Researcher: The target is a globin from Psychromonas sp. MB-3u-54, possibly one domain of the full protein. The site is a mostly helical surface with an adjoining loop, and the binder is a nanobody.

Target sequence: MSFESCEYGVGDNSYTMAGKLSGITKLVDDFYHNMNVFSKSKKIRDMHPSDLSESRKKLSCFLSGWLGGPKLYAEHYGSINIPLAHKHLSVGIEERDAWLLCMQKAIDQQPYEASFKIYLMAQLRVPAERIRMVSGT

Starting nanobody: QVQLVESGGGLVQAEGSLRLSCLVSGDTRYALSMGWYRQAPGKQREFVARISLFGEIEYADSVRGRFTISKDNSKKTLYLQMGSLQPEDTAVYYCRLSSFDDYWGQGTQVTVSS

Predicted structure:
């Protein structure tokens, strides 16, 4: 896989490969389902409200713009420093890794190209680590 | 399904060194961390060392400075280099891979004679 995998970050290619908003919504639904059912993600899950509907909407809107699609997070919620908004949480290495585990499983559940699954997991490491780095005091 | 096979244990004199290996086979897509634990006779299994998903390393206080954990992804092998060994390091050493479930090897015996 040569030229095509290098183009995922160009324009809205990643957004399109993720299935646009409807595909991203499916990914996010599967992600939060995994967070609900896996014991290793209990601490991360407990950082969310019992009703996940707003969490799902926020993550879907964020991923839309982050993947090169419409900037839906800014449209609905305004500009915010996402890592800094998590400063008060206790996200350590284990919680970051559990978050990524839930996402890896969710990505594997999607009808994405294999090269895109690898790319997307690699890219998601960045915001996950940013949140861990700023979390806590 | 993941399988873990430890090797490299044995009998060694105090102040000696050993290198343990843990060969990993099977599907590791969901691995979070890998590590070493040990269990001495009559004691509970205790943490020794761990490498996280991003390569962050943690050691138990009793082994910090004497033991070194590492991994070689191309060989699918986790290592524990044990130096300055003491009789209290005598135990069965277990490799662990943390995932949705924890996977454990069968263990390898390390015996440190005085």
């Amino acid at each position: 896989m040569s030229f095509e995998s290098c183009e995922y970050g160009v324009g809205d290619n990643s957004y399109t490969m993720a299935g646009k908003l409807s595909g991203i919504t499916k990914l996010v639904d599967d992600f939060y389902h995994n967070m609900n059912v896996f014991s290793k993600s209990k601490k991360i899950r407990d950082m969310h409200p019992s009703d996940l509907s707003e969490s799902r909407k926020k993550l879907s809107c964020f991923l839309s713009g982050w993947l090169g699609g419409p900037k839906l997070y800014a449209e609905h919620y305004g500009s915010i420093n996402i890592p800094l908004a998590h400063k008060h949480l206790s996200v350590g290495i284990e919680e970051r890794d559990a978050w990524l585990l839930c996402m890896q499983k969710a990505i594997d559940q999607q009808p994405y190209e294999a090269s895109f699954k690898i790319y997307l997991m690699a890219q998601l490491r960045v915001p996950a680590e940013r949140i861990r780095m700023v979390s806590g005091t | 399904q993941v399988q873990l096979v430890e090797s490299g244990g044995g009998l060694v004199q105090a102040e000696g060194s050993l290198r343990l290996s843990c060969l990993v086979s099977g599907d590791t897509r969901y691995a979070l961390s890998m590590g070493w634990y040990r269990q001495a006779p009559g004691k509970q299994r205790e943490f020794v060392a761990r490498i996280s998903l991003f390569g962050e390393i943690e050691y138990a206080d009793s082994v910090r400075g004497r033991f070194t954990i590492s991994k070689d992804n191309s060989k699918k092998t986790l290592y524990l280099q044990m130096g300055s060994l003491q009789p209290e390091d005598t135990a069965v050493y277990y490799c662990r891979l943390s995932s949705f479930d924890d996977y454990w090897g069968q263990g390898t015996q390390v015996t440190v004679s005085s």

How do they meet?

Modeller: All structures and binding effects here are computed, and would need experiments to confirm them. Numbering runs sequentially along each chain, without an antibody scheme.

The nanobody's three binding loops cover the target's Leu100 and Leu101 and the charged residues around them. CDR1 reaches target Asp108, CDR2 lies by target Ile93, Arg96 and Asp97, and CDR3 meets Phe38 and Lys40 in the target's loop.

Researcher: Does changing leucine 53 to phenylalanine in CDR2 make a better binder?

Modeller: No, it is predicted to be a far poorer one. Leu53 rests against target Asp97 and Leu100, and its backbone hydrogen-bonds to Asp97. With phenylalanine, the nanobody has no reliable placement, so the new contacts are unknown. The starting design remains the parent sequence.

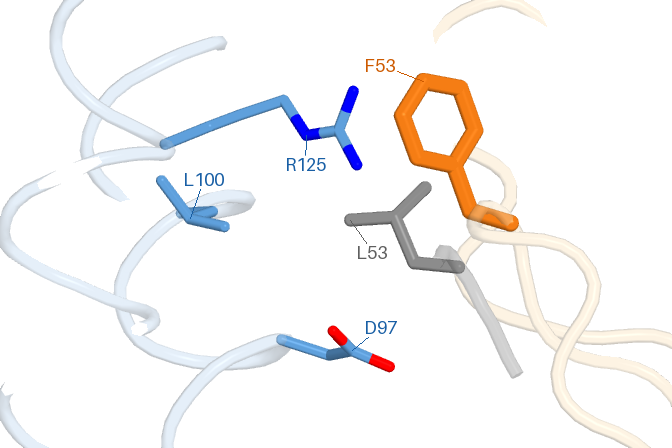
Leucine 53 to phenylalanine, with the old side chain gray, the new one orange, and target Asp97, Leu100 and Arg125 blue. Throughout, dashed lines are the polar contacts of just the one model drawn; the description keeps to bonds found in a majority of the models.

Researcher: Would you expect leucine 53 to proline to destabilise the complex?

Modeller: Yes, the predicted destabilisation is large, so leucine stays. No dependable structure emerges, but proline restricts the backbone and lacks an amide hydrogen, which might disturb the loop beside target Asp97.

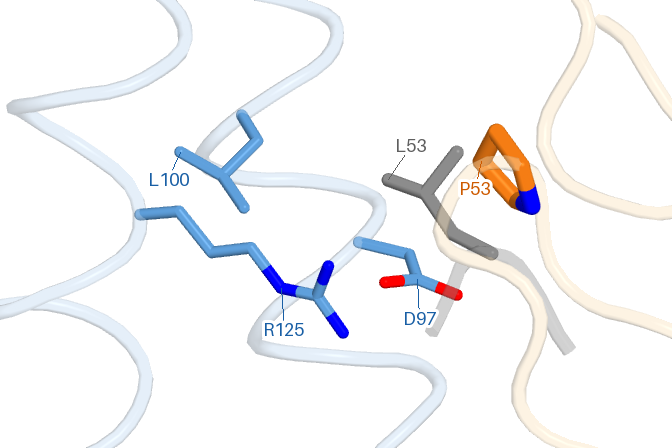
Leucine 53 to proline, beside target Asp97, Leu100 and Arg125.

Researcher: Should I prioritize serine 52 to arginine in CDR2, together with serine 98 to aspartate in CDR3?

Modeller: Yes, predicted binding rises. Ser52 only grazes the target, whereas Arg52 lies against target Ile93 and Glu94 and forms a salt bridge with the latter. Asp98 replaces serine's hydrogen bond to target Lys40 with packing and a salt bridge. Binder Leu53 loses its backbone hydrogen bond.

Both new charges complement the target, though I cannot separate their contributions. Both enter the parent sequence.

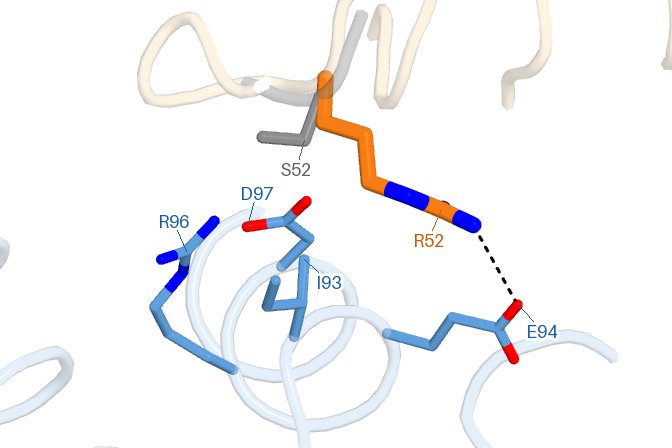
Serine 52 to arginine, with target Ile93, Glu94, Arg96 and Asp97.

Researcher: What happens to binding with glutamate 56 to lysine in CDR2, plus aspartate 98 to glutamate?

Modeller: It is expected to fall sharply, so neither is kept. Glu56 touches target Ile93 and pairs with target Arg96, while Asp98 pairs with target Lys40. The new arrangement is uncertain. Lysine might repel that arginine, or the longer glutamate might fit badly.

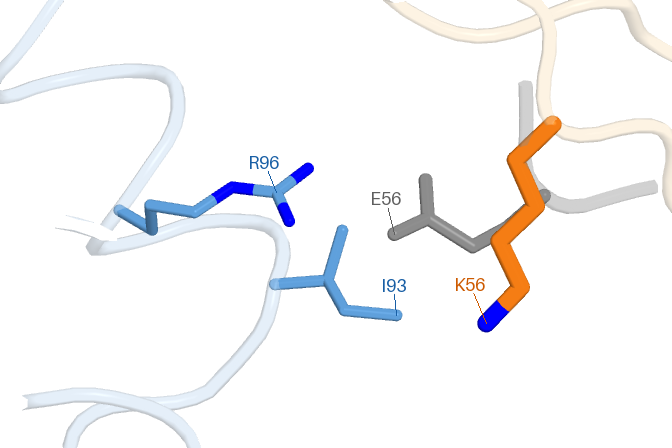
Glutamate 56 to lysine, near target Ile93 and Arg96.

Researcher: Is the design with phenylalanine 54 to tryptophan in CDR2 and aspartate 102 to glutamine in CDR3 a better binder?

Modeller: No, it is modelled as much poorer, and the parent sequence stands. Phe54 sits among target Arg96, Leu100, Arg125 and Glu129, and Asp102 forms a salt bridge with target Lys40. The larger ring or the lost charge could be responsible, but there is no trustworthy complex to inspect.

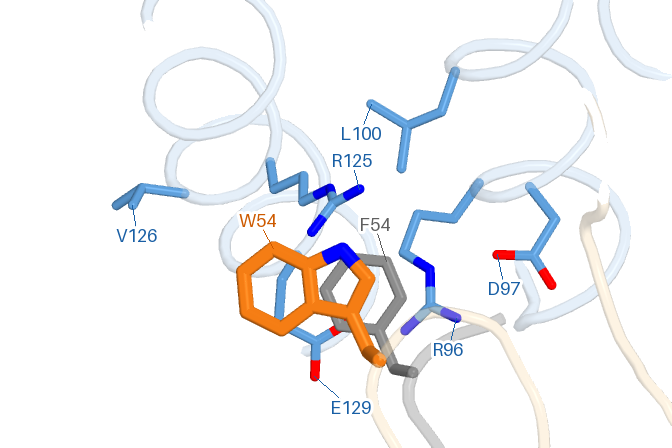
Phenylalanine 54 to tryptophan, among target Arg96, Leu100, Arg125 and Glu129.

Researcher: With Arg52 and Asp98 now in the binder, would leucine 53 to phenylalanine destabilise the complex?

Modeller: Yes, the prediction is again much worse. Leu53 still contacts target Asp97 and Leu100, and the phenylalanine design again cannot be placed reliably. The same result in both backgrounds suggests that this spot suits leucine's shape, so it stays.

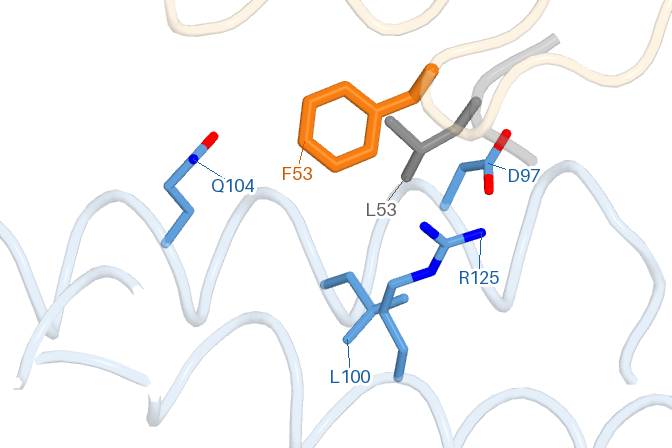
Leucine 53 to phenylalanine, with target Asp97, Leu100, Gln104 and Arg125.

Researcher: Does phenylalanine 100 to glutamate, in CDR3, deserve priority?

Modeller: Not particularly, as predicted binding is about unchanged. Phe100 touches target Phe38, Leu101 and Lys105. Glutamate gives up Leu101 but adds a salt bridge to Lys105, plausibly an even trade. The parent sequence keeps phenylalanine.

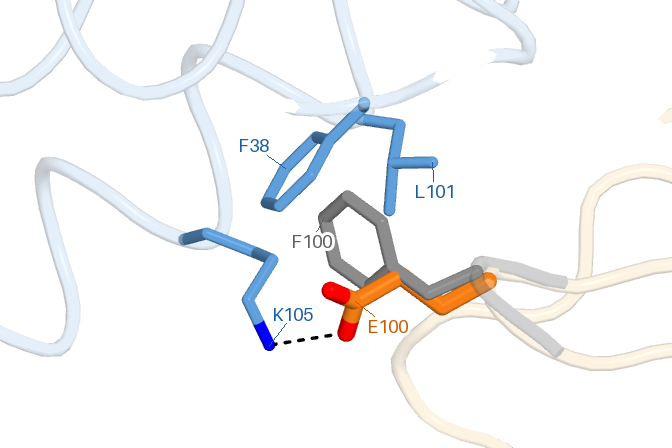
Phenylalanine 100 to glutamate, beside target Phe38, Leu101 and Lys105.

Researcher: What does glutamate 56 to serine do to binding?

Modeller: Computed binding goes down steeply, so Glu56 stays. The resulting geometry is unclear, but serine is short and neutral. I infer that glutamate's salt bridge to target Arg96 and packing against Ile93 outweigh its closeness to the target's negative Glu129.

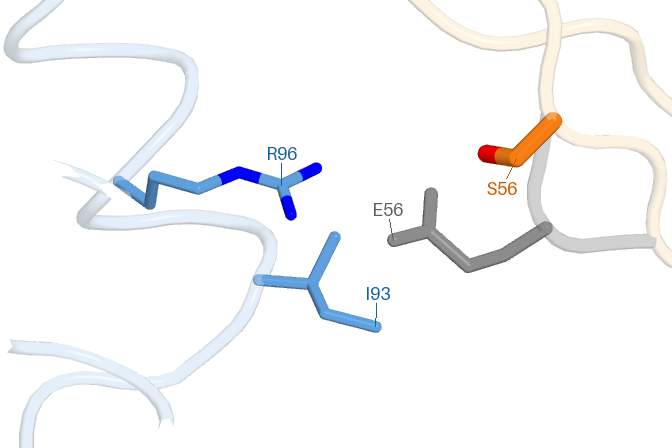
Glutamate 56 to serine, near target Ile93 and Arg96.

Researcher: Do serine 99 to lysine and phenylalanine 100 to leucine, both in CDR3, give a better binder?

Modeller: No, the pair is predicted to bind far more poorly and is dropped. Ser99's backbone hydrogen-bonds to target Lys40, so lysine might bring like charges together. Leucine might also cover target Phe38 and Leu101 less well than the ring. Without a credible bound structure, both explanations are tentative.

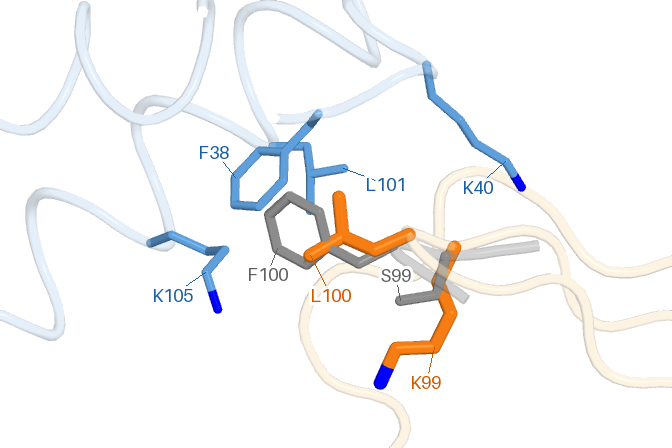
Serine 99 to lysine and phenylalanine 100 to leucine, with target Phe38, Lys40, Leu101 and Lys105.

Researcher: Would arginine 29 to serine in CDR1, with phenylalanine 54 to tyrosine, destabilise the complex?

Modeller: Yes, severe destabilisation is expected, and neither carries forward. Serine cannot reproduce Arg29's salt bridge to target Asp108, and tyrosine adds a hydroxyl to the ring that lies against target Leu100. The new contacts are unresolved, and either substitution could be the cause.

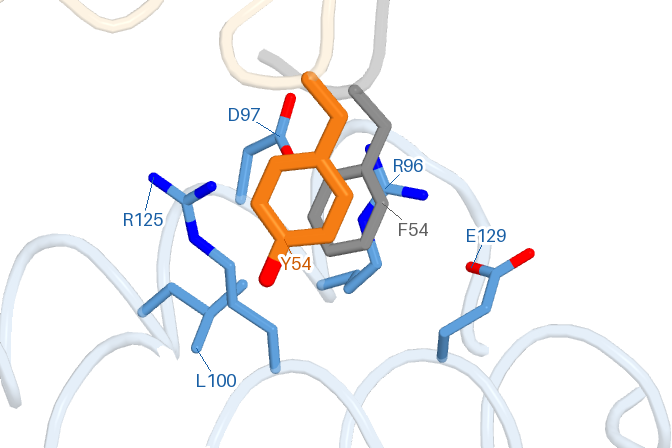
Phenylalanine 54 to tyrosine, among target Arg96, Leu100, Arg125 and Glu129.

Researcher: Should phenylalanine 100 to tryptophan be high on my list to make?

Modeller: Yes, modelled binding rises. Trp100 keeps the contacts with target Phe38, Leu101 and Lys105 and also reaches Asn34, so the broader ring probably helps by covering more surface. Elsewhere, binder Tyr30 gains packing against target Asp108, while binder Asp98 loses packing against target Lys40. Trp100 joins the parent sequence.

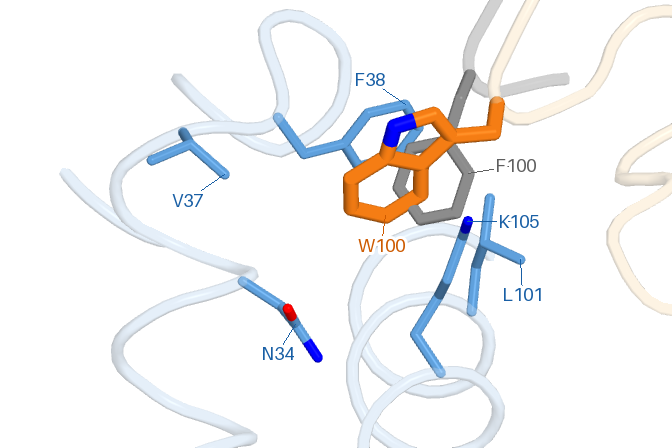
Phenylalanine 100 to tryptophan, with target Asn34, Val37, Phe38, Leu101 and Lys105.

Researcher: What happens to binding with serine 99 to glycine?

Modeller: It is predicted to go up greatly, and Gly99 enters the parent sequence. The contacts do not explain this, since both residues make a backbone hydrogen bond to target Lys40. Glycine allows backbone angles that other residues disfavor, so it may relieve strain in CDR3.

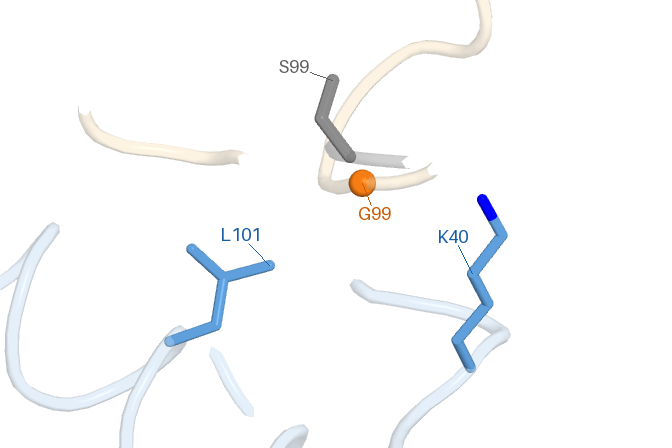
Serine 99 to glycine, near target Lys40 and Leu101.

Researcher: Is the design with tyrosine 30 to arginine, in CDR1, a better binder than the parent sequence?

Modeller: No, it is computed to be poorer, so tyrosine stays. Tyr30 lies across target Leu101, Gln104, Lys105 and Asp108, and hydrogen-bonds to Asp108. Arginine makes a salt bridge there, but loses Gln104 and puts a positive charge near Lys105. Those costs seem to exceed the gain.

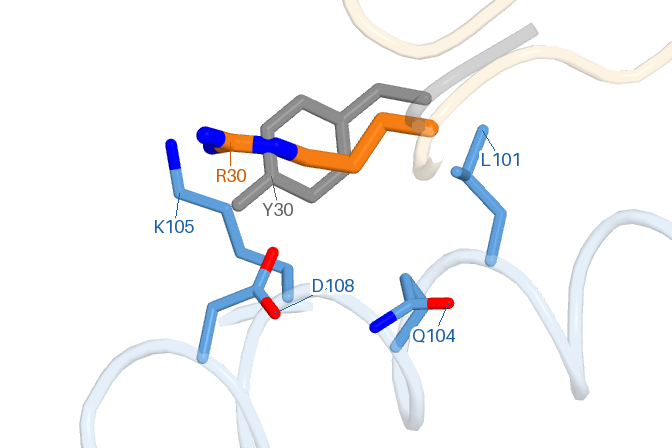
Tyrosine 30 to arginine, beside target Leu101, Gln104, Lys105 and Asp108.

Researcher: Would you expect arginine 29 to glycine, with phenylalanine 54 to tryptophan, to destabilise the complex?

Modeller: Yes, predicted stability falls a long way, and neither is kept. Gly29 loses the salt bridge to target Asp108 and only brushes Gln104. Trp54 touches the same target residues as phenylalanine, while binder Leu53 loses contact with target Asp97 and binder Glu56 no longer sits near that like charge. The missing bridge is a plausible cause, but so is a shift in CDR2.

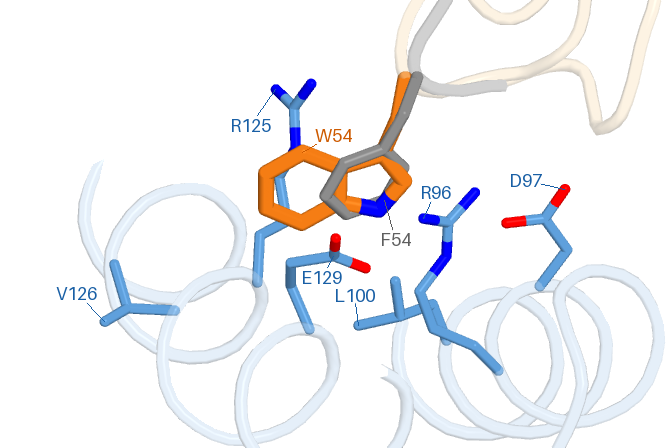
Phenylalanine 54 to tryptophan, with target Arg96, Asp97, Leu100, Arg125 and Glu129.

Researcher: Should I prioritize tyrosine 30 to asparagine?

Modeller: No, predicted binding falls, so keep tyrosine. Asn30 retains only the contact with target Leu101, apparently being too short to hydrogen-bond to Asp108. Binder Arg29 picks up contact with target Gln104, which does not seem to compensate.

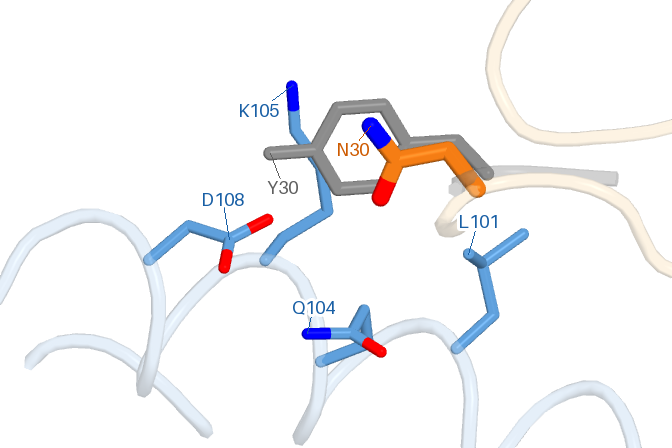
Tyrosine 30 to asparagine, beside target Leu101, Gln104, Lys105 and Asp108.

Researcher: How does binding respond to arginine 52 to glycine plus aspartate 102 to tyrosine?

Modeller: It is expected to drop heavily, leaving the parent sequence unchanged. Neither new residue holds a lasting contact, so their predecessors' salt bridges to target Glu94 and Lys40 go, along with packing against Ile93. Binder Leu53 also loses target Leu100. Some like charges separate, including binder Arg96 and target Lys40, but that relief appears too small.

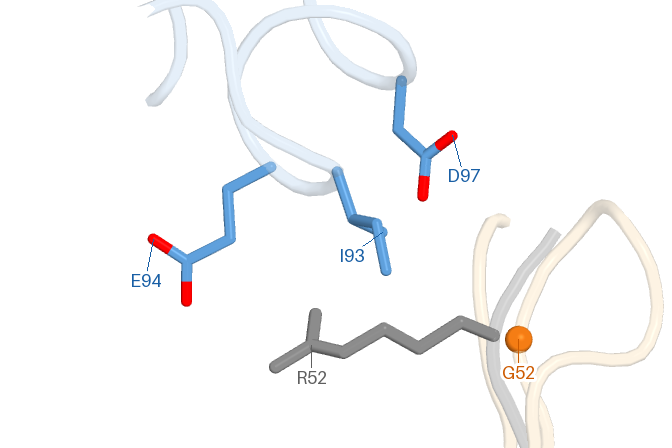
Arginine 52 to glycine, near target Ile93, Glu94 and Asp97.

Researcher: Does tyrosine 30 to histidine make a better binder?

Modeller: No, the two are predicted to be on par, and tyrosine stays. His30 touches fewer target residues, but keeps Leu101, Lys105 and the hydrogen bond to Asp108. A ring with a hydrogen-bonding group may be what matters here.

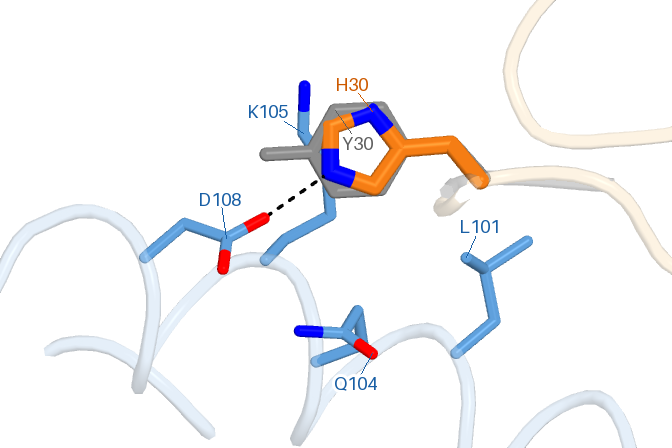
Tyrosine 30 to histidine, beside target Leu101, Gln104, Lys105 and Asp108.

Researcher: Which design is best overall?

Modeller: The one combining serine 52 to arginine, serine 98 to aspartate, serine 99 to glycine and phenylalanine 100 to tryptophan. It is predicted to bind far better than the start, with a confidently modelled interface.

Final sequence: QVQLVESGGGLVQAEGSLRLSCLVSGDTRYALSMGWYRQAPGKQREFVARIRLFGEIEYADSVRGRFTISKDNSKKTLYLQMGSLQPEDTAVYYCRLDGWDDYWGQGTQVTVSS

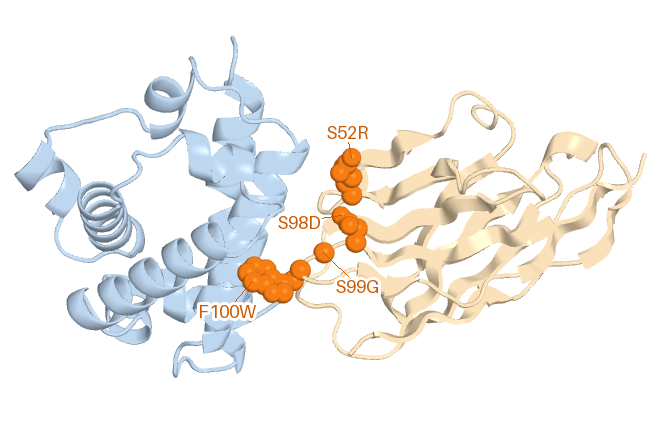
The whole final complex, with the target pale blue, the binder pale orange and side chains that differ from the start as orange spheres.

Researcher: What does this target want from a binder?

Modeller: The predictions favor close packing over target Leu100 and Leu101. In the binder, that means leucine at 53, phenylalanine at 54 and a hydrogen-bonding ring, tyrosine or histidine, at 30. In CDR3 they favor glycine at 99, which gives the largest gain, beside a broad tryptophan at 100.

They also favor complementary charges around that patch: binder Arg29 for target Asp108, binder Arg52 for target Glu94, binder Glu56 for target Arg96, and binder Asp98 and Asp102 for target Lys40. The evidence for positions 29, 52, 54, 98 and 102 is less certain because it comes only from paired substitutions.

The predictions argue against phenylalanine or proline at 53, arginine or asparagine at 30, and designs that give up those salt bridges, most clearly the one at 56.